Mutating a minibinder against a Dysgonomonas winged helix-turn-helix protein

The target is a winged helix-turn-helix domain-containing protein from Dysgonomonas, possibly just one domain of it.

Target sequence: MVKRDINIRAKFIRGLLLTNKEMSLRQIVEITKHDDITVAVTIGWLLHDERIKAYKDQFGSIHLVFDSPISEIYY

Starting 75-residue minibinder: MSKKERIKEELEEELEEAIEIVKEAVKKGKLSKEDGLWLLMKLKAIAFNVDENDVEEALKKFREVYEELKKEISS

A model of the two together, with the target as the first chain:
């Protein structure tokens, strides 16, 4: 059963996004060492979390953003 | 099993088909890898959220994205 494995991968990717706030799909693939389809499907699962958003930039590249208003402290 | 659980399983099976379609389309140059990954992310996000959303709306959204995939590979 792969459901437990997707949760472990999702937690790791979520942790990366919490730390970096924005990452490309390519960067996530490089860091996690999983194939890109597995990463994309895992991120699709993560999108149920309303704080995580996905967009395509002007070059067609996919980016994931962690939008946490509390974690950004302005000076 | 409940209606929601059965439909969720059916959508996950269709997602597995979509994964193979994307793999072949990218290999043949009919679909960019990034566009394929984007569509798979959207399909997974919809399939995962069936339990929290109107089942009919989820099915409609899933079908729309799946048809978009089919259009991308037909050109």

Nothing here is measured in a lab: both the structures and the effect of each mutation are computer predictions.

The first candidate, S32K/L39F, is predicted to boost binding over the starting design. Binder position 32 lies in a loop and 39 in helix 2, and neither holds a steady contact with the target before or after, so the contacts don't explain the gain. This becomes the reference, the best design so far, on which further mutations are made and judged.

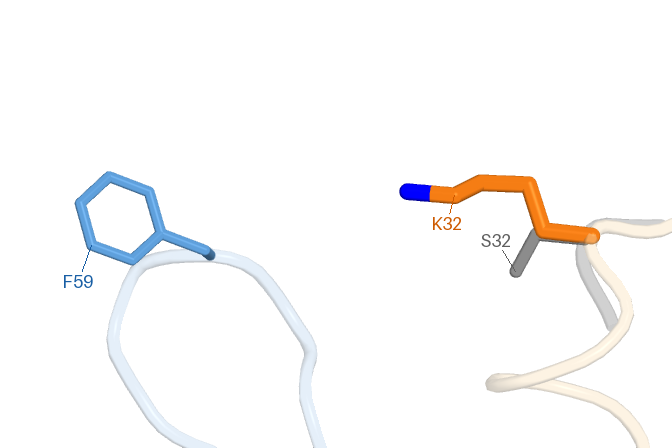
S32K with target Phe59, showing the old side chain in gray, the new one in orange and the target in blue. These views use one predicted model apiece and draw its polar contacts as dashes; the text goes by what most predictions agree on, which may be fewer bonds.

D35S/K44Q, both in helix 2, leaves predicted binding about the same. Ser35 gives up the salt bridge to target Lys56, while Gln44 lies against target Val41, Gly44 and Trp45 just as the lysine does. Binder Glu12 also picks up a salt bridge to target Lys3, so the lost pair may be either dispensable or compensated. The reference stands.

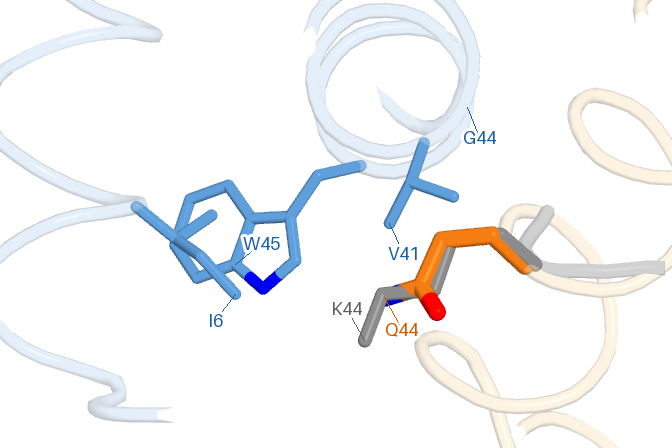
K44Q with target Ile6, Val41, Gly44 and Trp45.

E34N/F48L is a poorer predicted binder and is dropped. In helix 2, Glu34 rests on target Ser61 and Ile62 and hydrogen-bonds to the Ile62 backbone; the shorter Asn34 bonds to the Gly60 backbone instead. In the loop after that helix, Phe48 covers target Trp45 and His48, whereas Leu48 reaches only Trp45. Binder Ala45 also loses target Leu47. Either smaller side chain could be responsible.

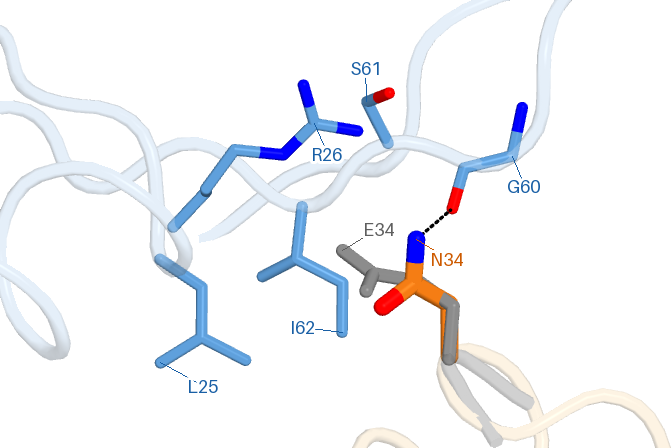
E34N with target Arg26, Gly60, Ser61 and Ile62.

With K23A/E34S, predicted affinity falls. Lys23 in helix 1 leans on target Ile37, which alanine hardly reaches. Ser34, like asparagine, trades target Ser61 and Ile62 for a bond to the Gly60 backbone. The repeat suggests that glutamate's reach matters, though neither candidate changes it alone.

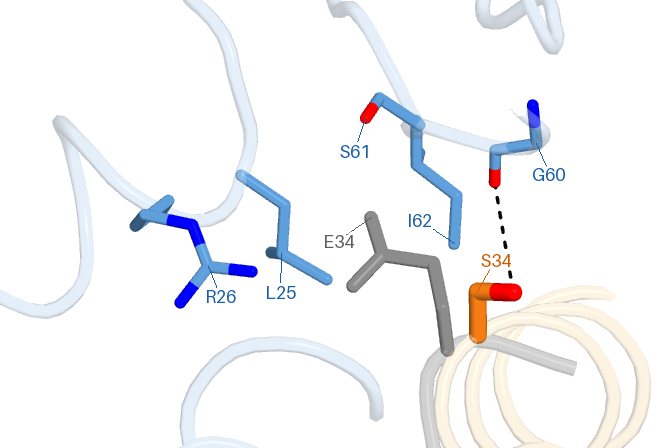
E34S with target Arg26, Gly60, Ser61 and Ile62.

M41I/A45H brings a predicted gain and becomes the reference. Both helix 2 positions keep their target partners: Ala40, Ile43 and Ile62 for Ile41, and Gly44 and Leu47 for His45. Isoleucine may fit this hydrophobic patch with less flexibility to lose than methionine, and histidine may fill more of the room over the glycine, but their contributions can't be separated.

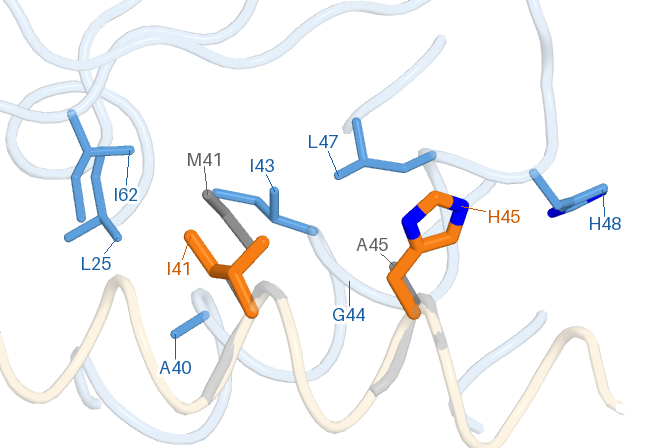
M41I/A45H with target Ala40, Ile43, Gly44, Leu47 and Ile62.

Under K44E/H45I, the modelled interface deteriorates sharply. Ile45 keeps the histidine's partners, while Glu44 holds target Val41 and Gly44 but loses Trp45. Binder Lys8 also ends up near target Lys3, a potentially repulsive pairing. A carboxylate on this nonpolar surface could be costly, as could a branched side chain at 45.

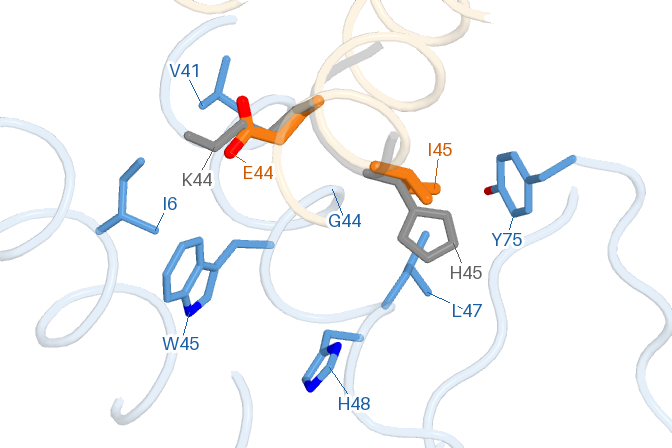
K44E/H45I with target Val41, Gly44, Trp45 and Leu47.

I19Y/L37S gives a large predicted loss. Tyr19 in helix 1 keeps target Ile37 and adds Val41 and a hydrogen bond to Thr38, and binder Leu40 gains target Val41 too. In helix 2, however, Leu37 nestles among target Leu25, Asp36, Ile37 and Ala40, which serine only grazes. Emptying that largely hydrophobic site is the likelier cause, although the tyrosine could contribute.

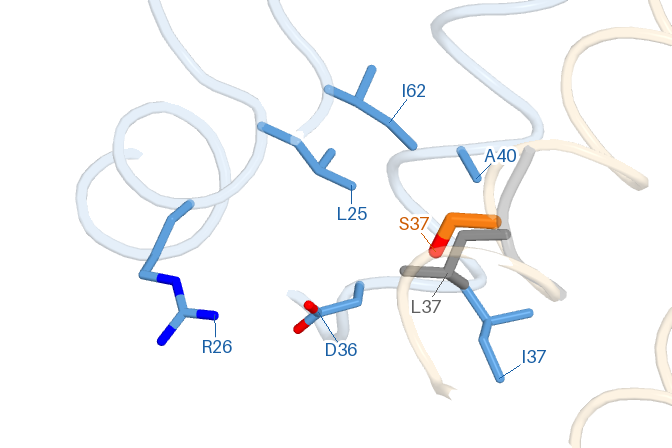
L37S with target Leu25, Asp36, Ile37 and Ala40.

E34A/K44R is predicted to diminish binding. Arg44 retains the lysine's target partners. In the current reference, Glu34 forms a salt bridge with target Arg26 besides its hold on Ser61 and Ile62, and alanine leaves only faint contact with Gly60 and Ile62. That again points toward the glutamate's length and charge.

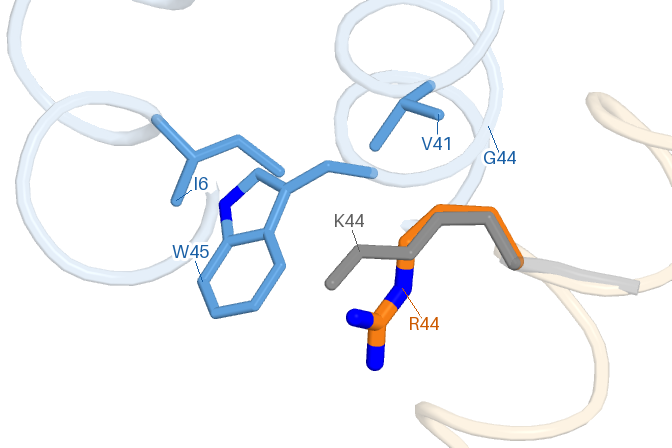
K44R with target Ile6, Val41, Gly44 and Trp45.

D35Q/H45L makes little predicted difference and is not kept. Gln35 loses the salt bridge to target Lys56, and Leu45 keeps target Leu47 while exchanging Gly44 for His48. Asp35 has now been replaced twice without an evident net cost, so its bridge probably adds little, as is common for exposed charge pairs.

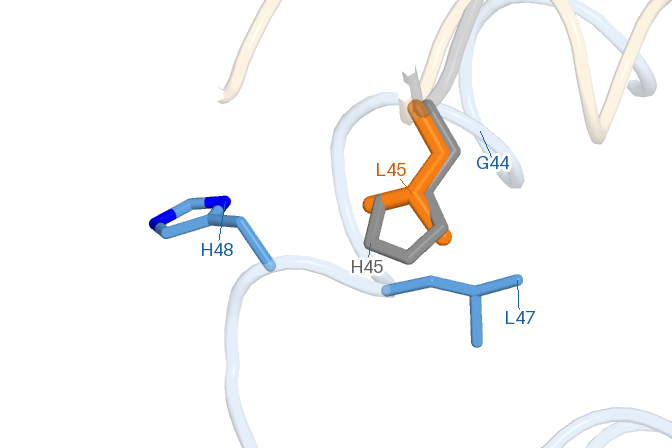
H45L with target Gly44, Leu47 and His48.

Predicted affinity falls steeply with I19V/I41Y/K44N. Val19 still meets target Ile37. Tyr41 keeps target Ile43 but leaves Ala40 and Ile62 for Gly44, Leu47 and Ala54, and Asn44 loses target Trp45. The ring may be too large for the isoleucine's site, though three simultaneous mutations leave the cause open.

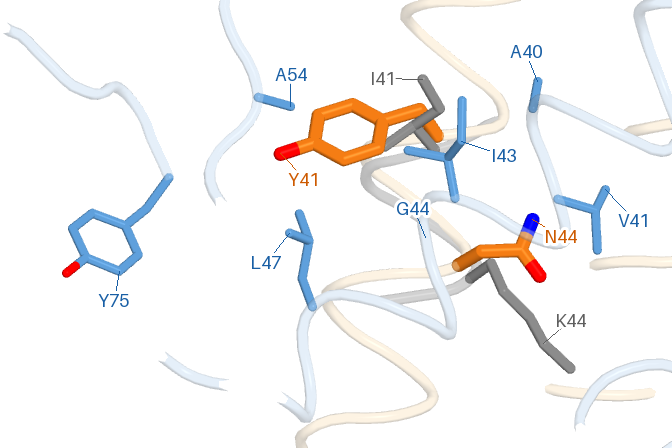
I41Y/K44N with target Ala40, Val41, Ile43, Gly44, Leu47 and Ala54.

L37V/N49H is a far poorer predicted binder. In the reference, Leu37 fills the site by target Leu25 and Ala40, while loop residue Asn49 only brushes target His48. This candidate can't be placed on the target with confidence, so there are no new contacts to read. The result is at least consistent with position 37 needing leucine's length.

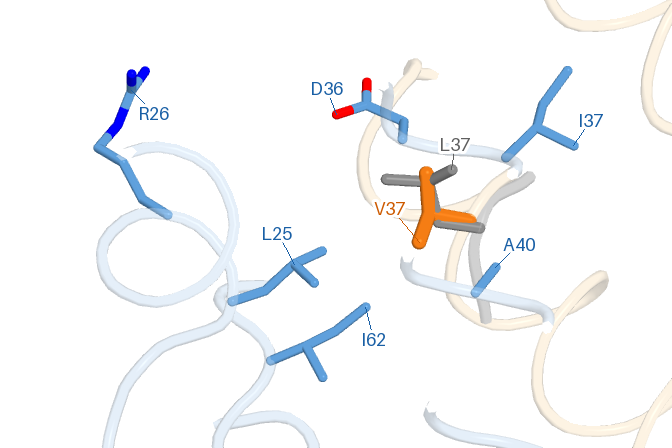
L37V with target Leu25, Asp36, Ile37 and Ala40.

K33Q/I41F produces a large predicted loss. At position 33 in helix 2, the salt bridge to target Asp36 becomes a hydrogen bond. Phe41 keeps target Ala40 and Ile62, loses Ile43 and spreads onto Gly44, Leu47 and Ala54. Both aromatics tried here shift this way, which suggests that touching more residues doesn't make up for a poor fit.

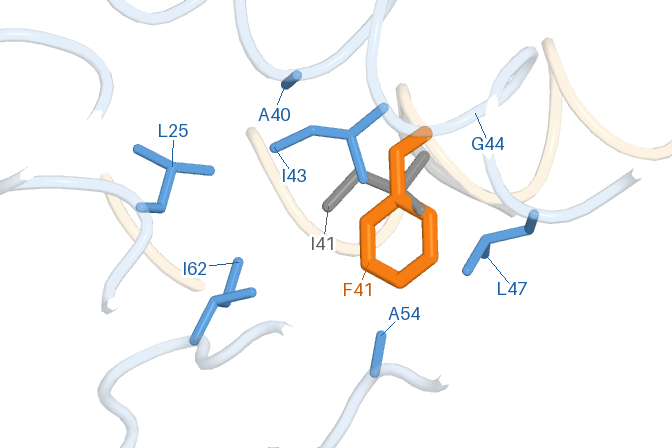
I41F with target Ala40, Ile43, Gly44, Leu47, Ala54 and Ile62.

With H45S/F48Y, predicted affinity holds roughly level, and the reference stays. Ser45 still sits against target Gly44 and Leu47, and Tyr48 keeps target Trp45 and His48. Position 45 appears fairly tolerant, and tyrosine preserves the flat ring at 48.

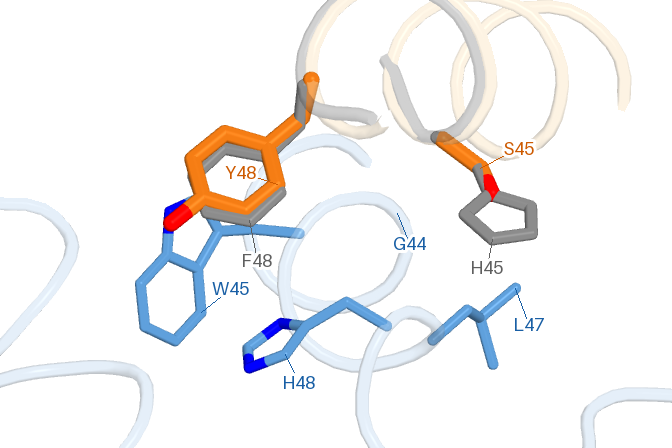
H45S/F48Y with target Gly44, Trp45, Leu47 and His48.

The modelled interface improves with K33R/K44A/N49P, which becomes the reference. Arg33 keeps the salt bridge to target Asp36, despite nearing the positive Arg26. Ala44 retains only target Val41, so lost Trp45 contact alone is unlikely to explain the Glu44 and Asn44 results. Pro49, like asparagine, just skims target His48. Meanwhile binder His45 gains hydrogen bonds to target His48 and the Gly44 backbone, and binder Phe48 stops resting against His48. Alanine may let the helix settle closer, or proline may stiffen the loop, but no mutation is isolated.

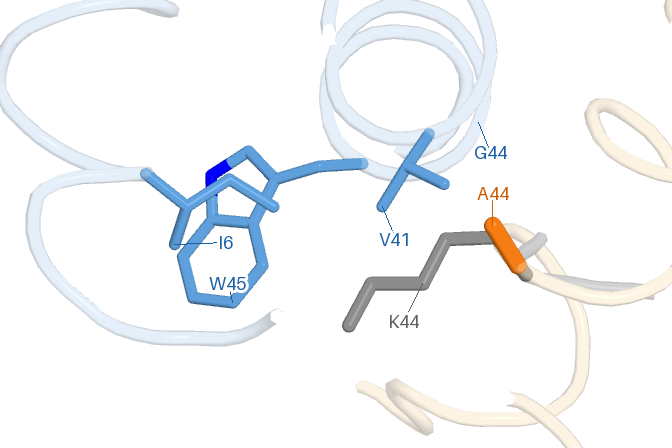
K44A with target Ile6, Val41, Gly44 and Trp45.

F48Y/P49V yields no clear predicted change and is set aside. Phe48 now lies against target Lys3, Ile6 and Trp45, with a backbone hydrogen bond to His48; tyrosine keeps all of this and adds Val41. Val49 is as marginal to the interface as proline, which suggests that proline itself isn't essential.

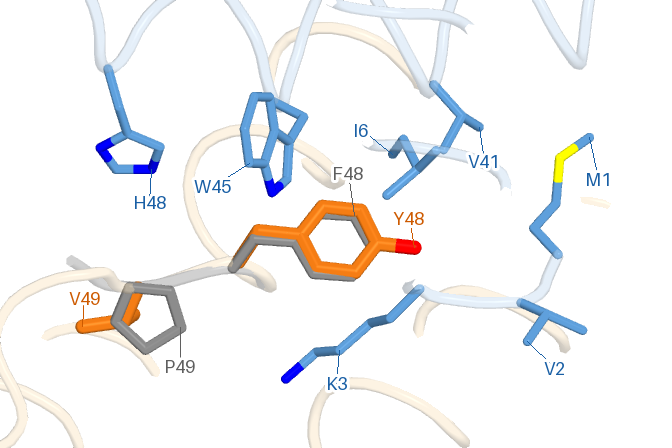
F48Y/P49V with target Lys3, Ile6, Val41, Trp45 and His48.

E16R/L40Y/F48Q is predicted to diminish binding greatly. Arg16 in helix 1 loses a glancing contact with target Met1 and Val2. Gln48 touches target Trp45 and His48 but gives up Lys3 and Ile6. Tyr40 in helix 2 stays on target Ile37, yet binder Ile19 and Lys23 both lose that residue. Crowding by the tyrosine and removal of the ring at 48 are both plausible causes.

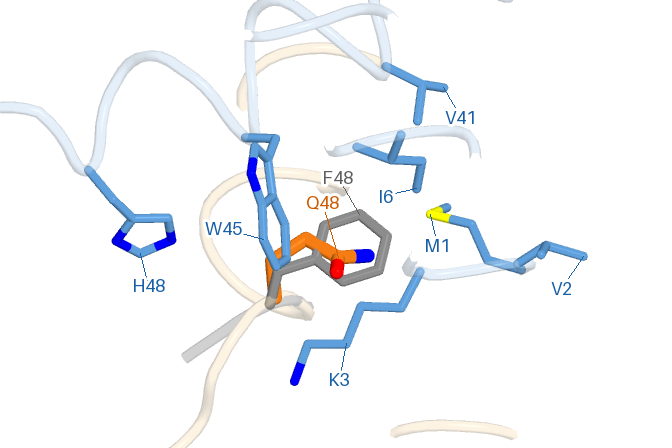
F48Q with target Lys3, Ile6, Trp45 and His48.

The best design overall carries S32K/K33R/L39F/M41I/K44A/A45H/N49P. It is a far better predicted binder than the start, with a confidently modelled interface.

Final sequence: MSKKERIKEELEEELEEAIEIVKEAVKKGKLKREDGLWFLIKLAHIAFPVDENDVEEALKKFREVYEELKKEISS

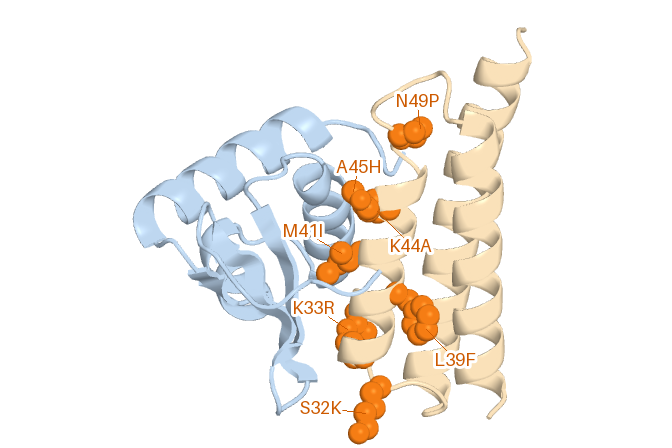
The final complex, with the target pale blue, the binder pale orange and side chains that differ from the start as orange spheres.

For this target, the predictions favor a closely fitted hydrophobic face on binder helix 2. That means leucine at 37, against target Leu25, Ile37 and Ala40, and a medium aliphatic side chain such as isoleucine at 41, against Ala40, Ile43 and Ile62. Binder Trp38 covers target Ala54 to Lys56 and Ile62, though it is never varied, and binder Ile19, Lys23 and Leu40 gather around target Ile37.

At one end of that face, the predictions favor Glu34 reaching target Arg26 and Ile62, and a positive residue at 33 facing target Asp36. At the other, they favor phenylalanine or tyrosine at 48 against target Trp45, with Ala44 and a hydrogen-bonding His45 in the best combination. Binder positions 35 and 49 look more forgiving. Since every candidate combines mutations, the things to avoid are inferences: shortening 34 or 37, an aromatic at 41, a negative charge at 44, and losing the ring at 48.